# Designing a minibinder for a bacterial HNH domain-containing protein

How can a small protein grip a surface where acidic and basic side chains sit among hydrophobic ones and exposed backbone? Each polar group buried there gives up water and needs a partner in return, while each nonpolar group needs a close fit. This site on a bacterial HNH domain-containing protein poses that problem for a 66-residue minibinder.

Target sequence: MAKRKKSLKTKLKIKAITLAKLRAKERDGYICQKCDKEVSGRNCHGSHVIPVSQDGRLACDVLNIKAMCTHCHMFWWHKDPLAAQPWFKSKFPERWKYLQKERINNLKKGAIQISFYEQILEELDT

Starting binder: MPRVSESKKDALARRIKRLQGFLLSDDGGPSRARRKRQIKNLARHRFKNLRLTDADLEEIAARVLR

Modelled complex:
Amino acid sequence: MAKRKKSLKTKLKIKAITLAKLRAKERDGYICQKCDKEVSGRNCHGSHVIPVSQDGRLACDVLNIKAMCTHCHMFWWHKDPLAAQPWFKSKFPERWKYLQKERINNLKKGAIQISFYEQILEELDT
Amino acid sequence: MPRVSESKKDALARRIKRLQGFLLSDDGGPSRARRKRQIKNLARHRFKNLRLTDADLEEIAARVLR
Repeated sequence: MAKRKKSLKTKLKIKAITLAKLRAKERDGYICQKCDKEVSGRNCHGSHVIPVSQDGRLACDVLNIKAMCTHCHMFWWHKDPLAAQPWFKSKFPERWKYLQKERINNLKKGAIQISFYEQILEELDT
Repeated sequence: MPRVSESKKDALARRIKRLQGFLLSDDGGPSRARRKRQIKNLARHRFKNLRLTDADLEEIAARVLR
């Protein structure tokens, strides 16, 4: 059976998240923020601090994304959040504060509009 | 391979500065040495088709950090 076609909103969401991950990797110089290893290609992950499922607006926020190698992303960040989250707070305290404030503020907002993703794509286009 | 022009180095530095602007000013951000390493590695990755020399990378990083 053919796969359902994605809506315009979903296509723009995927593009915005993909671009935000790319910008985060570039900001981080393609260096894993946990182990400090230089990484490239499929071995460099754009790893969300606040999960996509928890906050769809922060999914597109470059400050909510960090470059990680496959090992640190898969083995450590996702496998041991009780260690990983406090590590992020300790290393990036102002980003942590920003993310908590934005997460709470976003709970007050309604559904994400297509225009939100269009604006993100424009802002991140370099 | 032709050498990267001075105006191209300026353009590359401006692109990197915009990307670096996503950091909060008070995040206890990376040391100058760490920022320099990030900038050089970004330039190496993003612009590998230009085959930037070590001297080019040093100069681009200096312009970004200026």

The structures and binding effects here are model predictions, and experiments might show otherwise. Each round makes replacements in the working design, the best binder so far, and is compared with it.

## Round 1: R to M at position 46

Q: Would R to M at position 46 hurt how the binder sticks to the target?

A: No, it is predicted to have no real effect, and R46 stays. In the binder's second helix, R46 forms a salt bridge with target E26 but also lies near the positive target R23. Methionine makes no lasting contact. Losing an attraction and a repulsion together may roughly cancel.

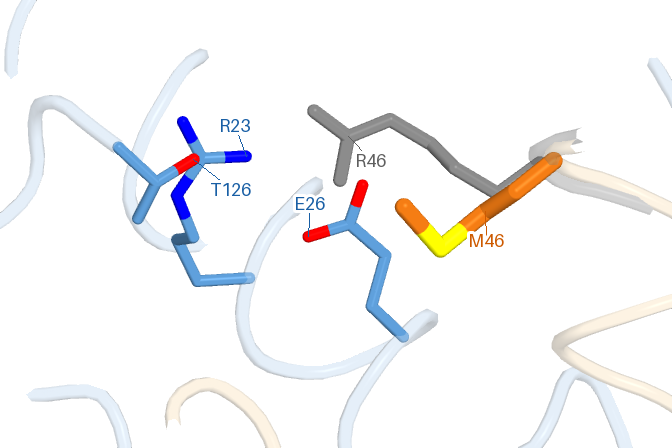
Position 46, R to M, with the old side chain gray, the new one orange and target R23, E26 and T126 blue. Each close-up shows one of several predicted models, with close polar atoms joined by dashes; a bond that most other predictions lack is treated as absent in the text.

## Round 2: L to T at position 42

Q: With L to T at position 42, would the complex be more or less stable?

A: More stable, by prediction, so T42 enters the working design. Leucine in the second helix rests against target E26 and Y30. Threonine gives up Y30 but keeps E26 and hydrogen-bonds to its backbone. Binder Q38 also gains a bond to the backbone of target R27, while binder N41 loses one to target Y30. A small polar side chain seems to suit this exposed backbone.

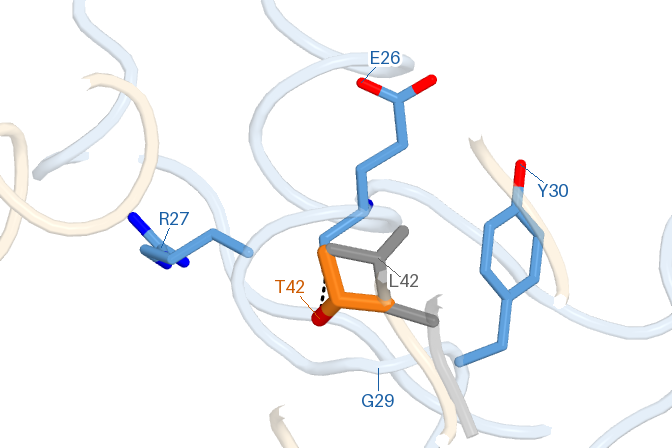
Position 42, L to T, with target E26, R27, G29 and Y30.

## Round 3: D to S at position 27

Q: Does D to S at position 27 disrupt the binder's association with the target?

A: No, predicted association is essentially unaffected, and D27 stays. This aspartate, in the loop between the binder's helices, lies against target F92, whereas serine only grazes target E94. Neighboring binder D26 picks up a hydrogen bond to that glutamate's backbone, which may compensate.

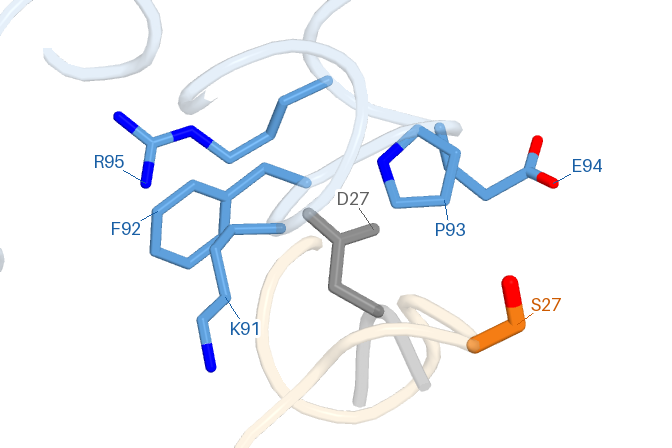
Position 27, D to S, with target K91 through R95.

## Round 4: L to M at position 19

Q: Would L to M at position 19 weaken the binder's hold?

A: Yes, it is predicted to hurt, so L19 stays. From the first helix, leucine nestles against target R23, E26 and R27, whose side chains have nonpolar stems. Methionine keeps only E26, and hydrogen bonds from binder Q38, N41 and R46 disappear. Leucine's branched shape probably fits better than a flexible, unbranched chain.

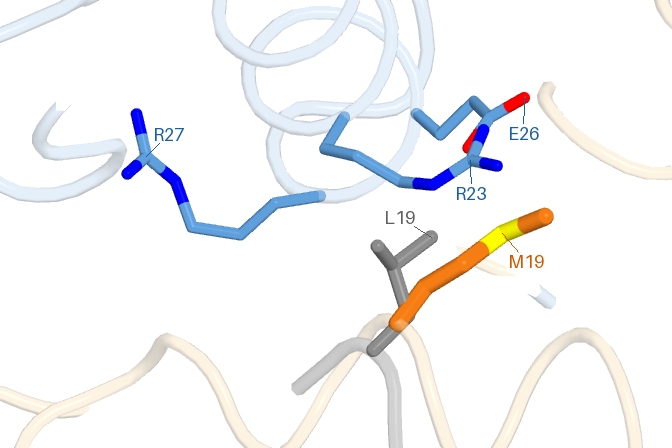
Position 19, L to M, with target R23, E26 and R27.

## Round 5: R to M at position 34 and R to A at position 37

Q: If R to M at position 34 and R to A at position 37 both went in, would the complex gain or lose stability?

A: It is predicted to be far less stable, and neither is kept. Both second-helix arginines form salt bridges with target D36. R37 also pairs with target E38, bonds to the D36 backbone and leans on target I31. M34 lies against I31 and D36, while A37 scarcely reaches I31. Losing the charge pairs is the likely cause, though the blame cannot be divided.

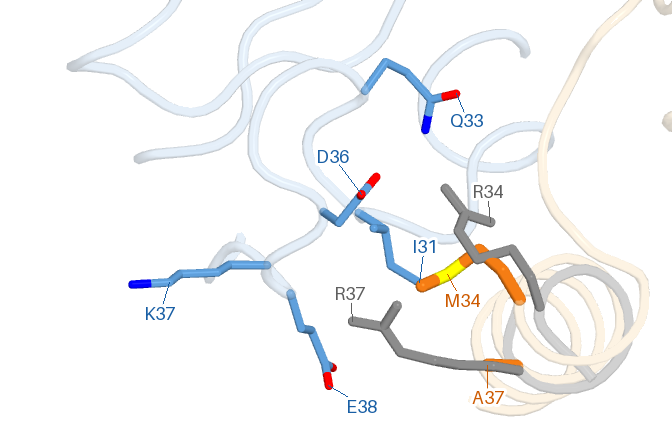
Positions 34, R to M, and 37, R to A, with target I31, D36 and E38.

## Round 6: R to A at position 18

Q: Does R to A at position 18 interfere with association?

A: No, computed association is about the same, and R18 stays. This first-helix arginine only brushes target T126, and alanine has no regular partner. There seems to be little to lose at this edge of the interface.

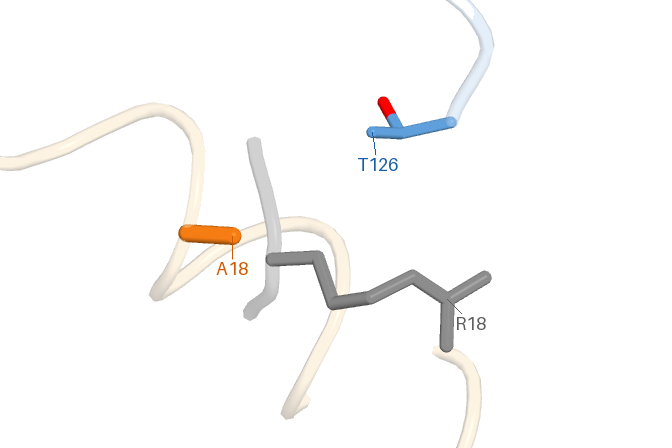
Position 18, R to A, with target T126.

## Round 7: D to F at position 27 and N to T at position 41

Q: Would D to F at position 27, with N to T at position 41, hurt binding?

A: Yes, the predicted harm is large, and both are dropped. Phenylalanine leaves target F92 for L63, E94, R95 and Y98, the patch that binder L24 occupies, and L24 loses E94 and R95. In the second helix, T41 keeps asparagine's bond to the backbone of target G29 but loses its hydrogen bond to target E38. Crowding in the loop, the missing bond or both could be responsible.

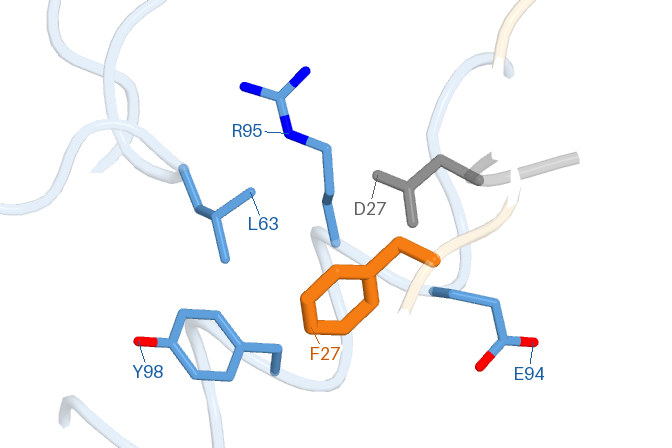
Position 27, D to F, with target L63, E94, R95 and Y98, and the old binder laid onto the new pose.

## Round 8: R to Y at position 34 and Q to D at position 38

Q: Would R to Y at position 34 and Q to D at position 38 leave the complex more or less stable?

A: Far less stable, the prediction says, so neither is adopted. Beforehand, binder R34 pairs with target D36, and binder Q38 touches target D28 and bonds to the backbone of target R27. The variant cannot be placed reliably, so its contacts are unknown. Removing a positive charge and adding a negative one near target aspartates is plausibly unfavorable.

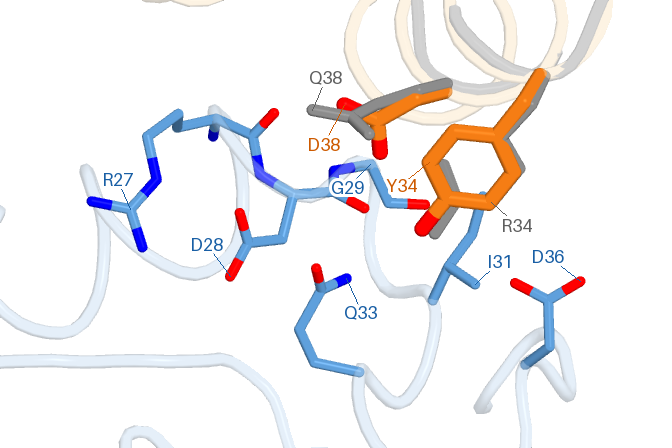
Positions 34, R to Y, and 38, Q to D, laid onto the earlier design's pose, with target R27, D28 and D36.

## Round 9: L to K at position 19

Q: Does L to K at position 19 disrupt association?

A: Yes, association is predicted to suffer, and L19 remains. Leucine's packing against target R23, E26 and R27 shrinks to a faint touch on R27. Lysine brings a positive charge toward arginines and, like methionine, lacks the branching that seems to fit here.

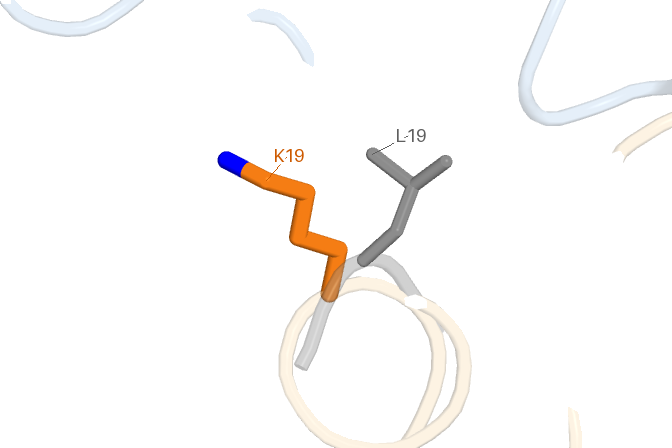
Position 19, L to K, with the old binder laid onto the new pose and no target residue near enough to draw.

## Round 10: R to T at position 34

Q: Would R to T at position 34 loosen the binder's grip?

A: Yes, it is predicted to hurt, so R34 stays. The salt bridge to target D36 disappears, and threonine, probably too short to reach, finds no lasting partner. Binder Q38 also loses its bond to the backbone of target R27.

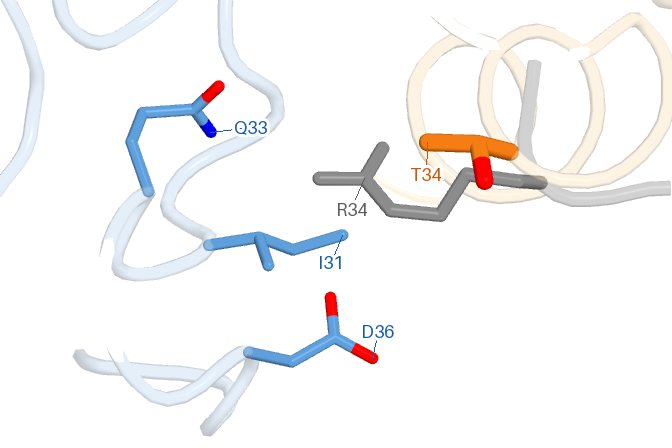
Position 34, R to T, with target I31, Q33 and D36.

## Round 11: L to G at position 24 and R to Q at position 34

Q: With L to G at position 24 and R to Q at position 34, would stability rise or fall?

A: The complex is predicted to be about equally stable, and the working design stands. Glycine in the binder's loop abandons target L63, E94, R95 and Y98, and glutamine barely reaches target D36. Binder L23 gains target R95, and binder R46 settles against target R23, but the contacts do not fully explain the tolerance. The salt bridge at position 34 appears dispensable in this combination.

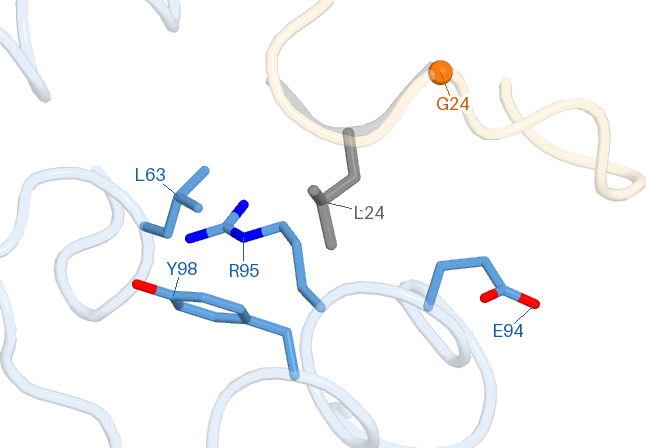
Position 24, L to G, with target L63, E94, R95 and Y98.

## Round 12: D to M at position 27

Q: Does D to M at position 27 disturb association?

A: No, predicted association hardly changes, and D27 stays. Methionine lies against target F92 just as aspartate does. Binder L24 loses target E94 and R95, while binder D26 and L23, respectively, take them up. Position 27 apparently does not need a negative charge.

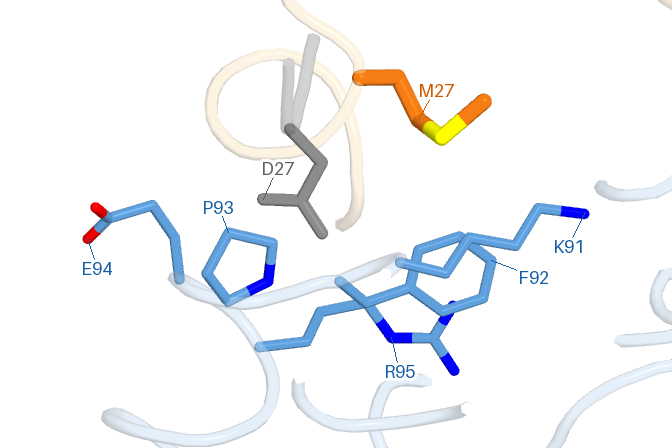
Position 27, D to M, with target K91 through R95.

## Round 13: R to E at position 15 and R to S at position 37

Q: Would R to E at position 15, with R to S at position 37, hurt how the binder sticks?

A: Yes, it is predicted to hurt badly, and the pair is dropped. In the first helix, position 15 loses only a glancing contact with target T126. Serine at 37 loses the salt bridges to target D36 and E38 and the backbone bond, and hardly touches target I31. That makes position 37 the likelier cause, although it is not tested alone.

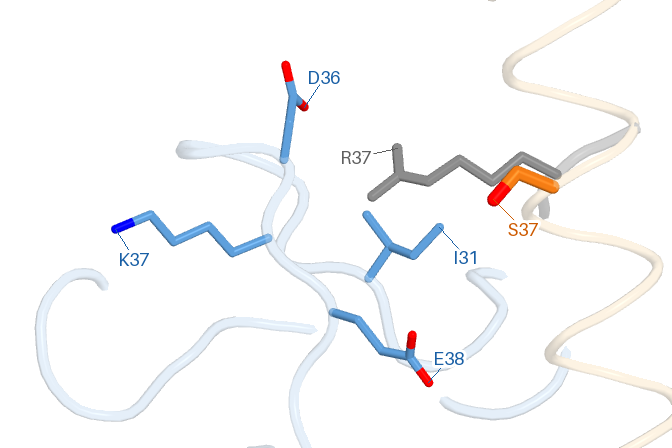
Position 37, R to S, with target I31, D36, K37 and E38.

## Round 14: L to K at position 24 and D to N at position 27

Q: If L to K at position 24 and D to N at position 27 went in, would the complex be more or less stable?

A: About equally stable in the model, so neither is carried forward. Lysine gives up leucine's patch of target L63, E94, R95 and Y98. Asparagine trades target F92 for light touches on K91 and P93. As in round 11, L24 seems to matter less than its contacts suggest.

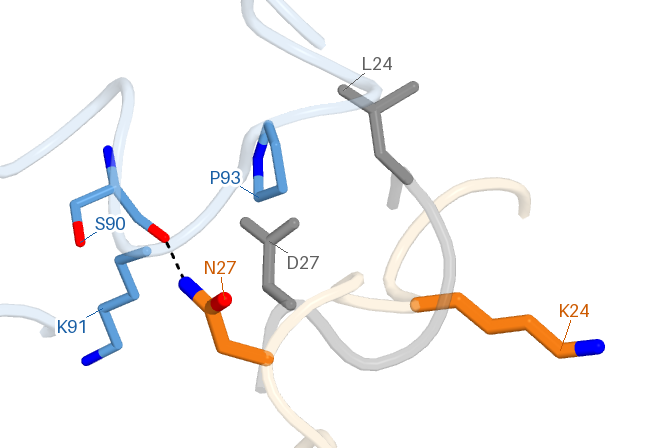
Positions 24, L to K, and 27, D to N, with target S90, K91 and P93, and the old binder laid onto the new pose.

## Round 15: F to W at position 22

Q: Does F to W at position 22 disrupt association?

A: No, association is predicted to improve, and W22 joins the working design. Phenylalanine in the first helix contacts target V62 and L124, whereas tryptophan lies against target L63. Binder Q20 gains packing and a backbone bond with target R27, and target R95 passes from binder L24 to L23. The larger ring may seat this helix better against the hydrophobic patch.

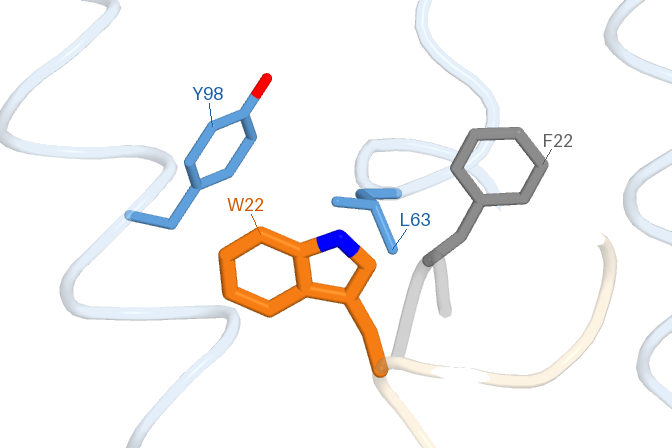
Position 22, F to W, with target L63 and Y98, and the old binder laid onto the new pose.

## Round 16: Q to E at position 20 and Q to R at position 38

Q: Would Q to E at position 20 and Q to R at position 38 weaken binding?

A: No, they are predicted to help, and both are kept. Each glutamine's bond to the backbone of target R27 is lost. E20 has no steady partner, while R38 still rests on target D28, where a positive charge may be welcome. Binder W22 adds packing on target R23 and V62, and its backbone bonds to target R27. Neither replacement can take the credit alone.

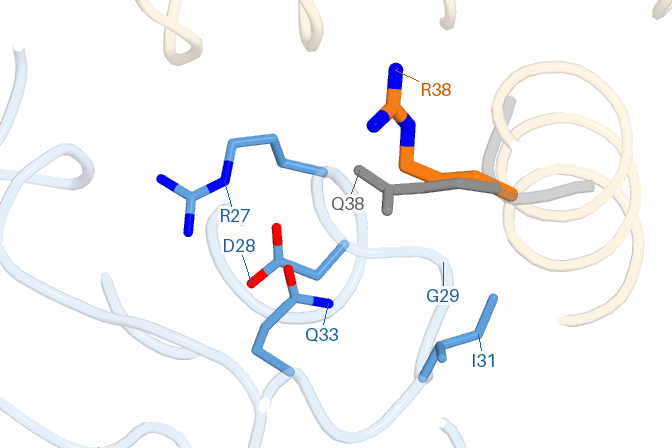
Position 38, Q to R, with target R27, D28, G29 and I31.

## Round 17: R to E at position 15 and P to L at position 30

Q: With R to E at position 15 and P to L at position 30, would the complex be more or less stable?

A: More stable, as computed, and both are carried forward. E15 loses arginine's slight touch on target T126, and loop position 30 has no lasting target contact before or after. The contacts do not explain the gain. Still, E15 is tolerated here, which strengthens the suspicion that losing R37 causes the drop in round 13.

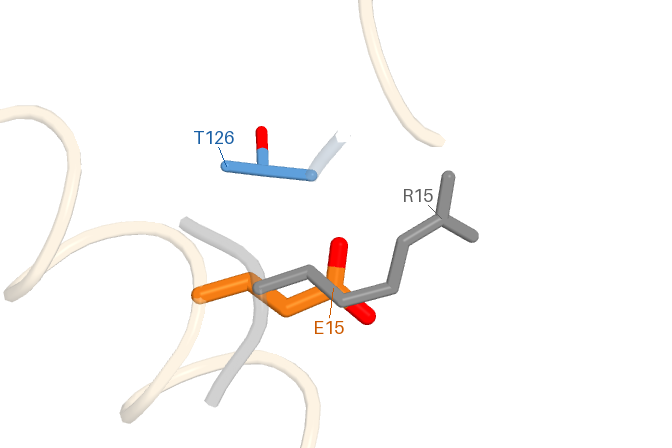
Position 15, R to E, with target T126.

## What this target wants from a binder

The design from round 17 is the best overall, with a confidently modelled interface and far better predicted binding than the start. It carries E15, E20, W22, L30, R38 and T42.

Final binder: MPRVSESKKDALAREIKRLEGWLLSDDGGLSRARRKRRIKNTARHRFKNLRLTDADLEEIAARVLR

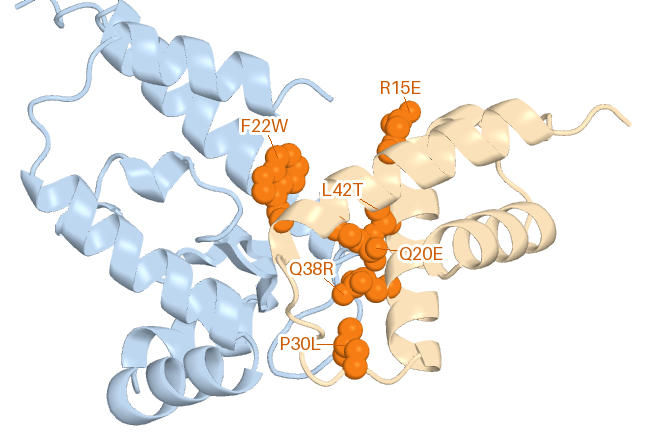
The whole final complex, with the target pale blue, the binder pale orange and side chains that differ from the start as orange spheres.

On the first helix, the predictions favor a branched leucine at 19 against target E26 and R27, and a large aromatic tryptophan at 22 against target R23, V62, L63 and L124. On the second, they favor a small hydrogen-bonding threonine at 42 for the backbone of target E26. They also favor arginines facing the acidic loop: at 37 for target D36 and E38, at 34 for D36 and, less certainly, at 38 for D28.

Binder N41, H45 and D26 add contacts with target G29, Y30 and the E94 and R95 backbone, respectively, but none is tested alone. Binder positions 18, 24, 27 and 46 tolerate some change.

The predictions argue against methionine or lysine at 19 and threonine at 34. On the evidence of paired replacements only, they also discourage a short side chain at 37, F27 with T41, and Y34 with D38.